The target is the bacterial hydrogenase expression/formation protein HypC.

Target sequence: MCLAVPGKLIEKKENTGVVELMGVKREVSLILCPSASVNDYVLVHAGFVIDVVDEEAALATIKLLQELEEKNAEHHFAN

Starting nanobody binder, numbered sequentially along the chain: QVQLVESGGGLVQAGDSLRLSCAASGREFDFDLEGWFRQALGKEREFVAVIIVDGGPKYYTDSVKGRFTISRDNAKNTVYLQMNSLKPEDTAVYYCARIGEDEDPDGNPPTFEDYWGQGTQVTVSS

This is the structural model for those sequences.
């Protein structure tokens, strides 16, 4: 099961959009959440935006993910 | 190819309950999402309640939370919508749908495929 991940909605077309997380972009469906606007932070599950989330909470989560990625790269992660 | 058939709609009074059923046959394609959407006269179709089939999380639009419950009977390949405490604003044609991401093996961006039933009318009088 894929976990829901936060990201920033950077593009929107009718029922689709593009979400960005840490420089990676993914096309998503907005069919569940058509009121989401560009620059909102959203949760994505299985390619669908399931909710618009609080910006402060989303940024905190994204920052934690960035810090984890940086620490893994510094230790030449092989696990 | 999948065919979706809704049933259980009708004319009821505010405060009543209804249960909608959506039976699927001929399923040949994996789905990521299935559930219920509705379209009121003169309005765009909107999501009501869905199940993410891998792992089973359920999501509801805000206006129906606490009143509607989605469920699935895998043996019957049928999804249900239990609608309690109905309000006039719930009046709409209710559609069931199955939606999946169609991933391209050549690495092209994925597209979404959707299959819809023909709909069942729910009318709630005040």
């Amino acid at each position: 099961m894929c976990l829901a991940v936060p990201g920033k909605l950077i593009e929107k077309k009718e029922n689709t959009g593009v979400v960005e997380l840490m420089g990676v972009k993914r096309e998503v469906s907005l069919i569940l959440c058509p009121s989401a606007s560009v620059n909102d932070y959203v949760l994505v599950h299985a390619g669908f935006v399931i909710d618009v989330v609080d910006e402060e909470a989303a940024l905190a989560t994204i920052k934690l993910l960035q810090e984890l990625e940086e620490k893994n790269a510094e230790h030449h992660f092989a696990n | 190819q999948v065919q979706l058939v809704e049933s259980g709609g009708g004319l009821v009074q505010a405060g009543d309950s209804l249960r909608l059923s959506c039976a699927a046959s001929g399923r040949e394609f994996d789905f990521d999402l299935e559930g219920w959407f509705r379209q009121a006269l003169g309005k765009e179709r909107e999501f009501v309640a869905v199940i993410i089939v891998d792992g089973g999380p359920k999501y509801y639009t805000d206006s129906v939370k606490g009143r509607f419950t989605i469920s699935r009977d895998n043996a019957k390949n049928t999804v249900y919508l239990q609608m309690n405490s109905l309000k006039p604003e719930d009046t709409a044609v209710y559609y069931c749908a199955r939606i999946g991401e169609d991933e391209d093996p050549d690495g092209n961006p994925p597209t979404f495929e959707d299959y819809w039933g023909q709909g069942t009318q729910v009318t709630v009088s005040s």

All structures and binding effects here are computed, and only experiments could confirm them.

## Design 1: L33M and F112L

Do L33M and F112L improve predicted binding? No, they are a regression from the starting design.

Originally, L33 in the binder's CDR1 rests against target L32 and F48, while F112 in CDR3 meets target V28, S29 and F48. Both replacements are hydrophobic but differently shaped, which may disturb the fit. The variant cannot be placed reliably, so its contacts are unknown.

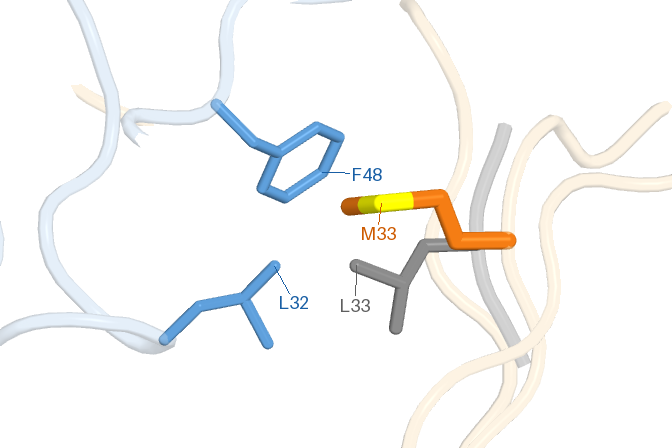
L33M overlaid on the earlier pose, with the old side chain gray, the new one orange and target L32 and F48 blue. Here and below, any dashes link polar atoms that lie close in one sampled model; the text goes by what most predictions agree on, which may be fewer bonds.

## Design 2: D54N and F112Y

Are D54N and F112Y a predicted upgrade? No, more of a sidegrade, so the starting design stays.

Binder position 54, in CDR2, makes no stable contact as either residue. Y112 keeps an aromatic ring but only grazes target F48, losing the contacts with V28 and S29. The level result suggests that those contacts are not indispensable.

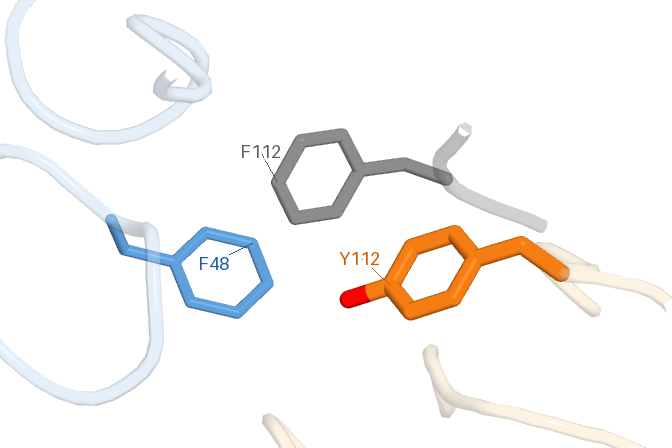
F112Y near target F48, with the old binder overlaid on the new pose.

## Design 3: V50K and F112N

If the binder carried V50K and F112N, would predicted binding get stronger? No, it would weaken greatly.

Binder V50, in CDR2, lies against target L32, where a long, charged lysine is probably hard to accommodate. F112N also exchanges a hydrophobic ring for a small polar group. No dependable pose emerges, and the two effects cannot be separated.

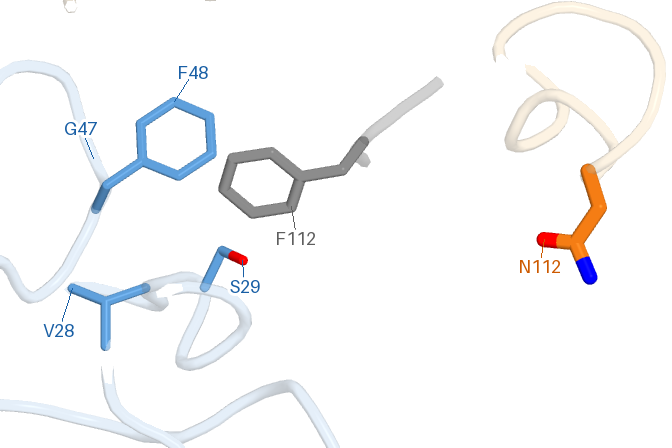
F112N overlaid on the earlier pose, near target V28, S29 and F48.

## Design 4: L33W and F112E

Would a variant with L33W and F112E be preferred for engaging the target? No, the starting design is predicted to bind far better.

Tryptophan may be too bulky for leucine's place against target L32 and F48, and glutamate brings a charge to where F112 meets target V28 and F48. The binder's position becomes uncertain, so both explanations are tentative.

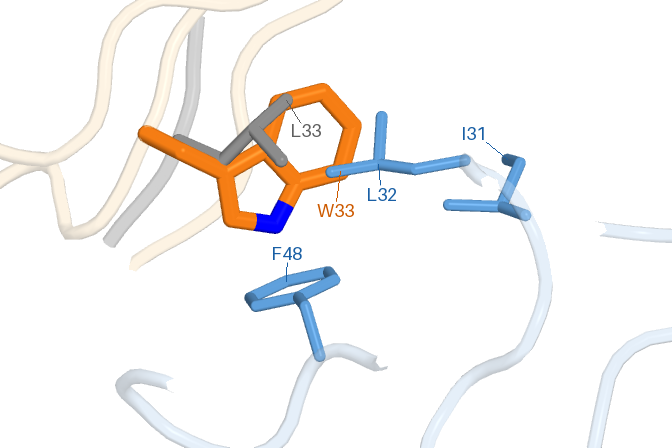
L33W overlaid on the earlier pose, near target I31, L32 and F48.

## Design 5: G55D and D114E

Is it fair to say that G55D with D114E outperforms the starting design? Yes, predicted binding improves, and this becomes the best design so far.

Binder position 55, in CDR2, has no stable contact before or after. In CDR3, D114 has none either, but the longer E114 just reaches target I31. Binder Y59, already hydrogen-bonded to target H45, now also leans against it, and F112 gains target T16. The benefit may come from a subtly better fit overall.

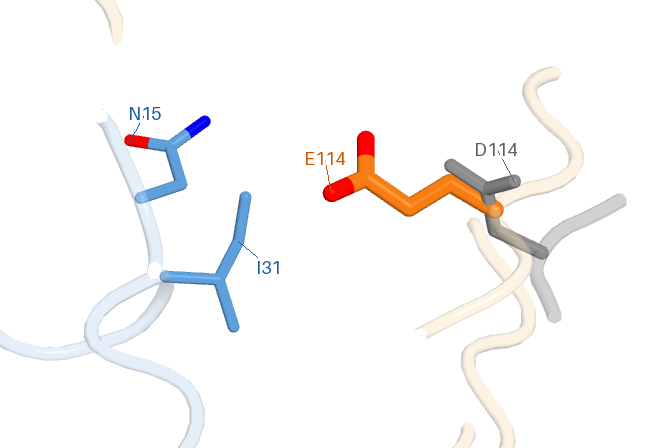
D114E beside target N15 and I31.

## Design 6: P110K and F112S

How do P110K and F112S affect the bound state? It is predicted to be destabilised relative to design 5.

In the binder's CDR3, P110 touches target E27, and F112 covers target T16, V28 and S29. Neither replacement holds a contact, even though lysine could in principle pair with E27. Binder Y59 also loses its packing against target H45. Serine is probably too small to cover these strand residues.

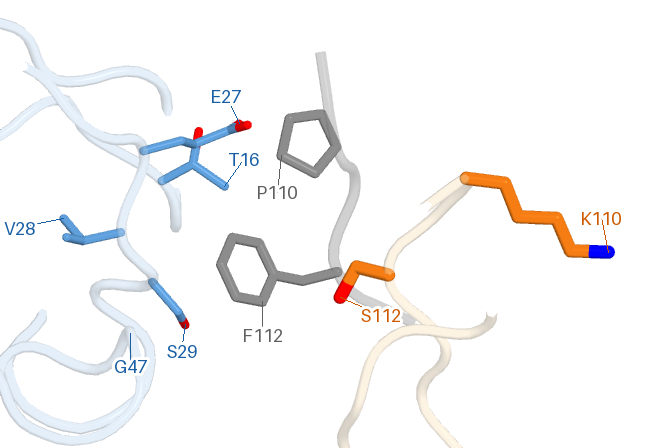
F112S and P110K near target T16, E27, V28 and S29.

## Design 7: L33A and P110N

Do L33A and P110N represent an improvement? No, the prediction is a large regression from design 5.

Binder N110 still touches target E27, as proline does. A33, however, keeps only target F48 and loses L32. Shortening the leucine probably leaves a gap in the hydrophobic contact, although the mutation is not tested alone.

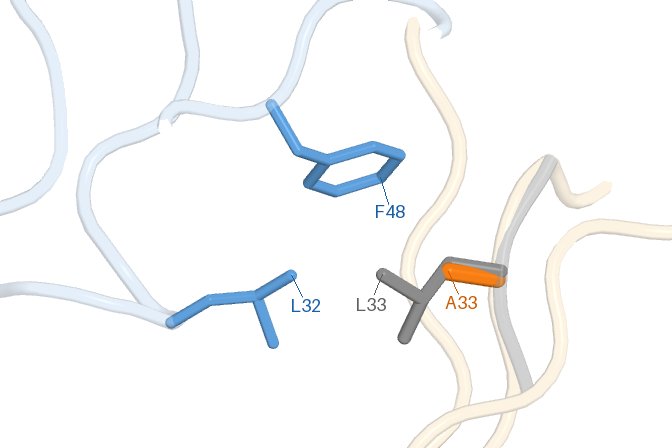
L33A beside target L32 and F48.

## Design 8: P57V and I99V

Are P57V and I99V an upgrade? Yes, a large predicted upgrade, making this the best design so far.

In the binder's CDR2, P57 touches target H45, while V57 reaches both H45 and C2. In CDR3, the shorter V99 keeps target F48 but gives up I31. Binder D55 now hydrogen-bonds to target H45 and E114 settles against I31, while F112 leaves T16. Replacing the rigid proline may let CDR2 fit around H45, but either mutation could contribute.

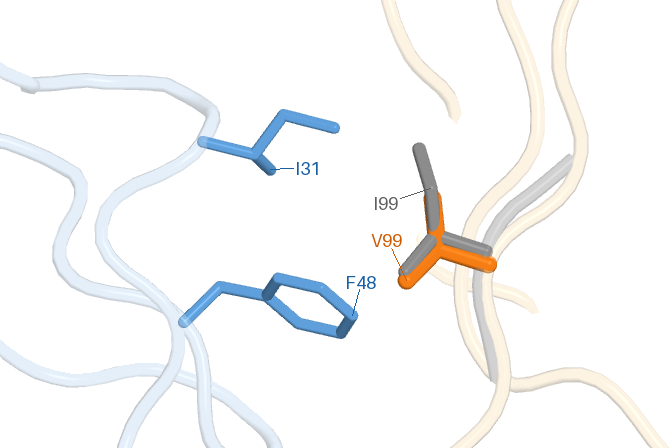
I99V beside target I31 and F48.

## Design 9: I52V and Y59F

If the binder carried I52V and Y59F, would it bind more strongly? No, it is expected to bind more weakly than design 8.

Both positions lie in CDR2. V52 touches target H45 just as isoleucine does, and F59 still lies against target H45 and I50. Without the tyrosine hydroxyl, though, the hydrogen bond to H45 disappears, a plausible cause of the decline.

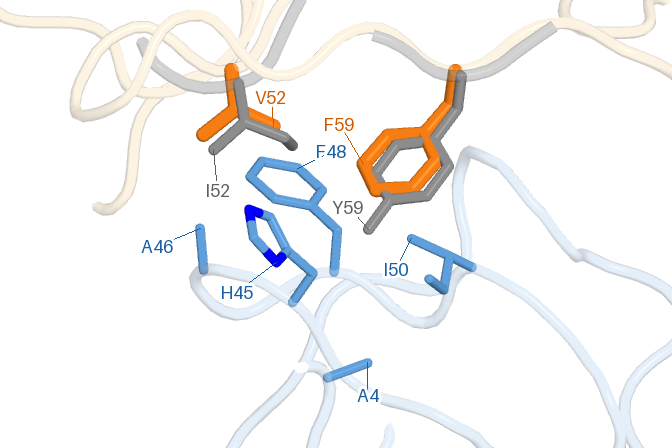
Y59F and I52V near target H45, F48 and I50.

## Design 10: I52Y and F112L

Would I52Y with F112L be preferred over the best design so far? No, design 8 is predicted to bind far better.

Binder I52 touches only target H45, whereas Y52 adds A46, F48 and a hydrogen bond to the H45 backbone. Binder F112 spans target E27, V28 and S29, while L112 meets S29 and F48. The added contacts do not explain the drop; crowding at 52 or poorer strand coverage at 112 might.

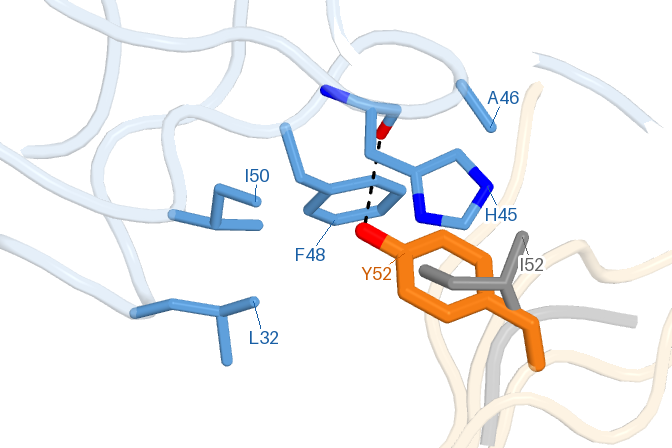
I52Y near target H45, A46 and F48.

## Design 11: P110R and F112N

Can we say that P110R with F112N outperforms design 8? No, predicted performance is on par, and design 8 stays.

Binder R110 loses proline's contact with target E27, and N112 touches target T16 and S29 instead of E27, V28 and S29. Meanwhile binder T111 hydrogen-bonds to E27 and V99 regains target I31, perhaps compensating. Since F112N is tolerated here, V50K looks the likelier problem in design 3, though the backgrounds differ.

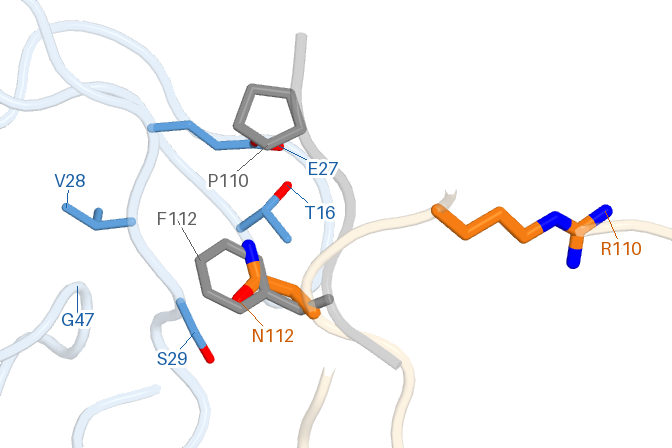
F112N and P110R near target T16, E27 and S29.

## Design 12: P110D and F112V

What is the impact of P110D and F112V on the bound state? In the prediction, it is less stable than with design 8.

Neither new binder residue keeps a lasting contact, so the hold of these positions on target E27, V28 and S29 is lost. Aspartate may be repelled by E27, and valine may be too short to reach the strand.

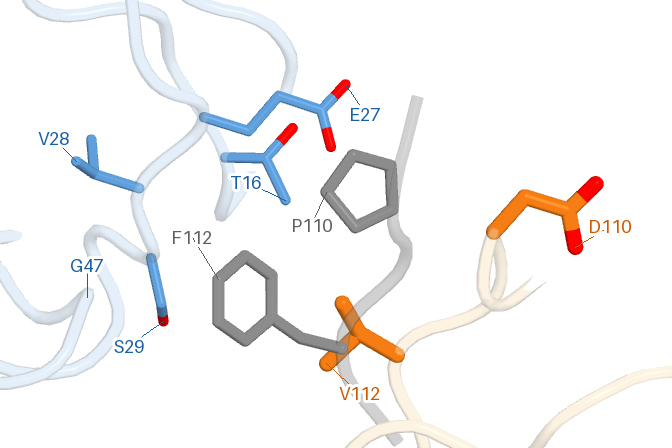
F112V and P110D near target E27, V28 and S29.

## Design 13: V50L and V99I

Do V50L and V99I improve on design 8? No, they bring a large regression in predicted binding.

Binder V50 touches target L32 and V99 touches target F48. Each grows by a carbon, and the resulting pose is too uncertain to interpret. Because earlier designs accommodate I99, crowding of L32 by the new leucine is the stronger suspect.

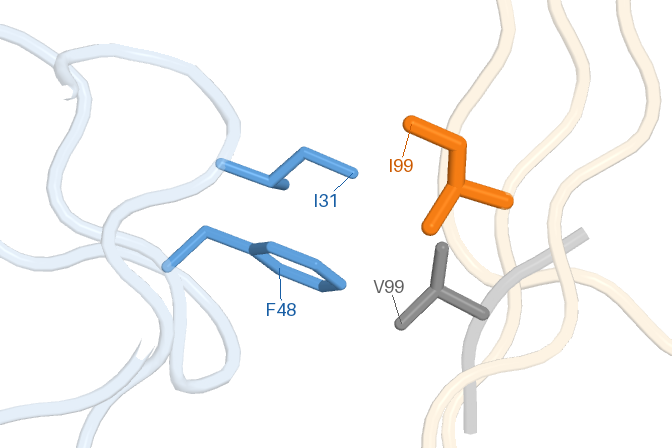
V99I overlaid on the earlier pose, near target I31 and F48.

## Design 14: L33T and E114N

Are L33T and E114N an upgrade on design 8? No, a large predicted downgrade.

Binder T33 keeps target F48 but loses L32, and N114 gives up target I31. The pose shifts: binder I52 gains target A46 and P109 gains T16 and V28, but binder D32 and V99 leave F48, and framework F37 leaves L32. As with alanine, a short side chain at 33 seems unable to anchor this hydrophobic patch.

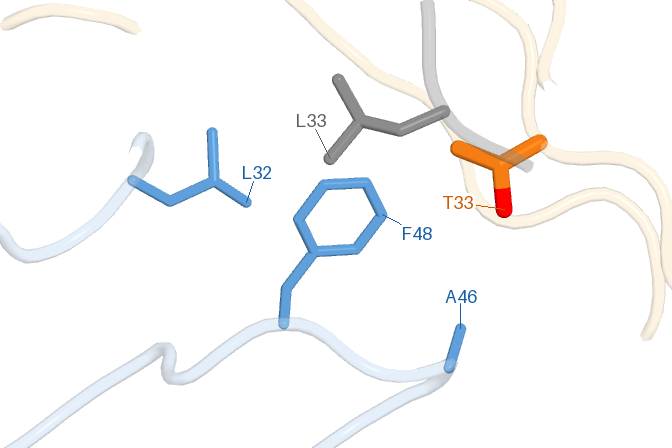
L33T near target L32, A46 and F48.

## Design 15: L33F and Y59I

Would L33F and Y59I strengthen binding? No, it is predicted to be much weaker than with design 8.

Phenylalanine puts a rigid ring where binder L33 fits against target L32 and F48. Isoleucine lacks both the hydroxyl and the ring that Y59 presents to target H45 and I50. Either change could hurt, and no reliable pose is available to distinguish them.

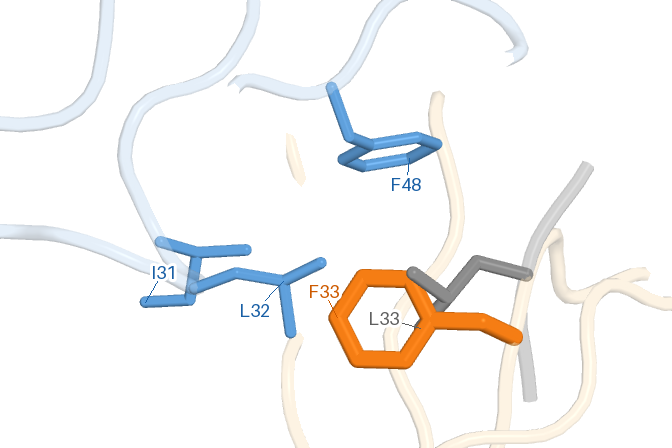
L33F overlaid on the earlier pose, near target I31, L32 and F48.

## Design 16: D32G and I52F

Would D32G with I52F be the preferred binder? No, design 8 has the better predicted binding.

In the binder's CDR1, D32 rests on target F48, which glycine only brushes. F52 extends beyond target H45 to A46 and F48, but binder Y59 loses its hydrogen bond to H45. As in design 10, a ring at 52 adds contacts without a net benefit, perhaps by disturbing its neighbours.

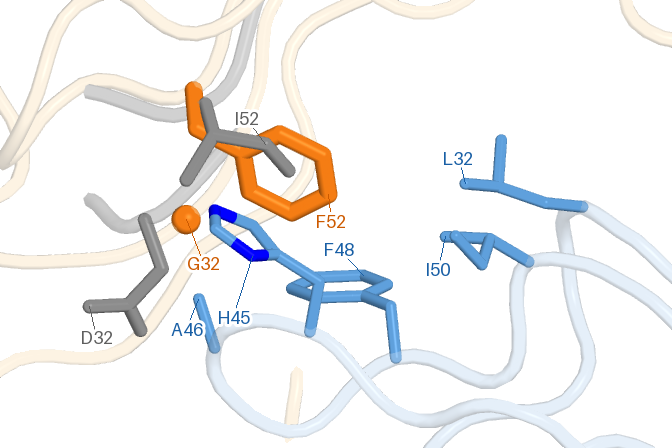
I52F and D32G near target H45, A46 and F48.

## Design 17: L33M and P110K

Is it true that L33M with P110K outperforms design 8? No, the two are predicted to perform about equally, so neither mutation is kept.

Binder M33 preserves leucine's contacts with target L32 and F48, probably because it is flexible, hydrophobic and similar in size. K110 touches target E27 only lightly compared with proline. This tolerance points tentatively to the mutations at 112 as the trouble in designs 1 and 6.

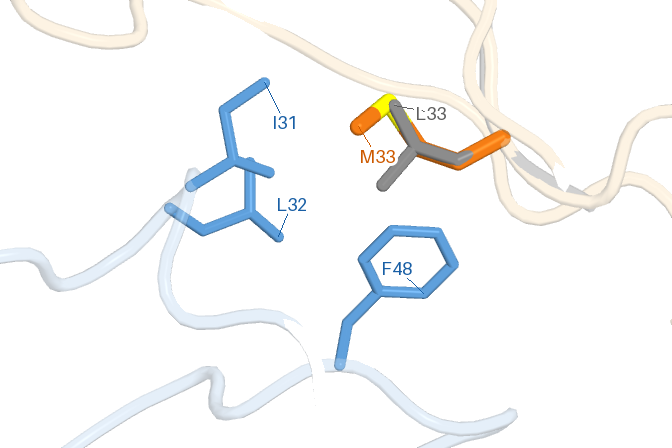
L33M beside target I31, L32 and F48.

## What the predictions favor

The best design overall is design 8, carrying G55D, P57V, I99V and D114E. It is predicted to bind far better than the start, with moderate confidence in the modelled interface.

Final sequence: QVQLVESGGGLVQAGDSLRLSCAASGREFDFDLEGWFRQALGKEREFVAVIIVDDGVKYYTDSVKGRFTISRDNAKNTVYLQMNSLKPEDTAVYYCARVGEDEDPDGNPPTFEEYWGQGTQVTVSS

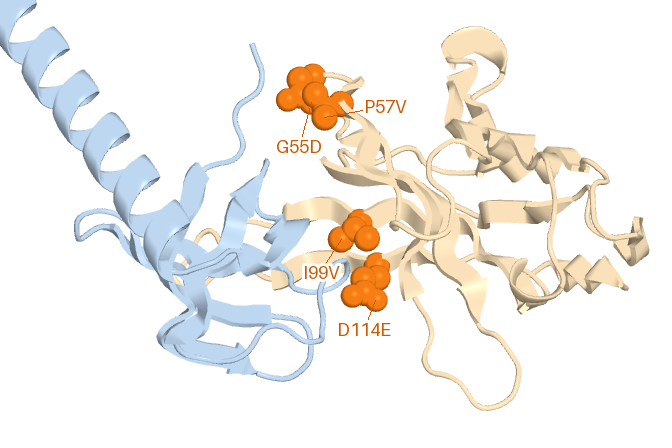
The whole final complex, with the target pale blue, the binder pale orange and the mutated side chains as orange spheres.

The predictions favor closely fitted hydrophobic cover for target I31, L32 and F48, supplied by binder L33, V50 and V99 with framework F37, F47 and W116. Position 33 suits leucine or methionine, and position 50 suits valine. Binder D32 and E114 add contacts with F48 and I31.

Around target H45, they favor hydrogen bonds from binder Y59 and D55, with aliphatic I52 and V57 alongside. Along target E27 to S29, binder P110 and F112 serve well, though there is more latitude: lysine or arginine at 110 and tyrosine or asparagine at 112 appear in designs that hold level.

Since mutations come in pairs, individual effects remain inferences. The choices to avoid appear to be short or aromatic side chains at 33, larger or charged ones at 50, rings at 52, loss of the tyrosine at 59, aspartate at 110, and leucine, valine, serine or glutamate at 112.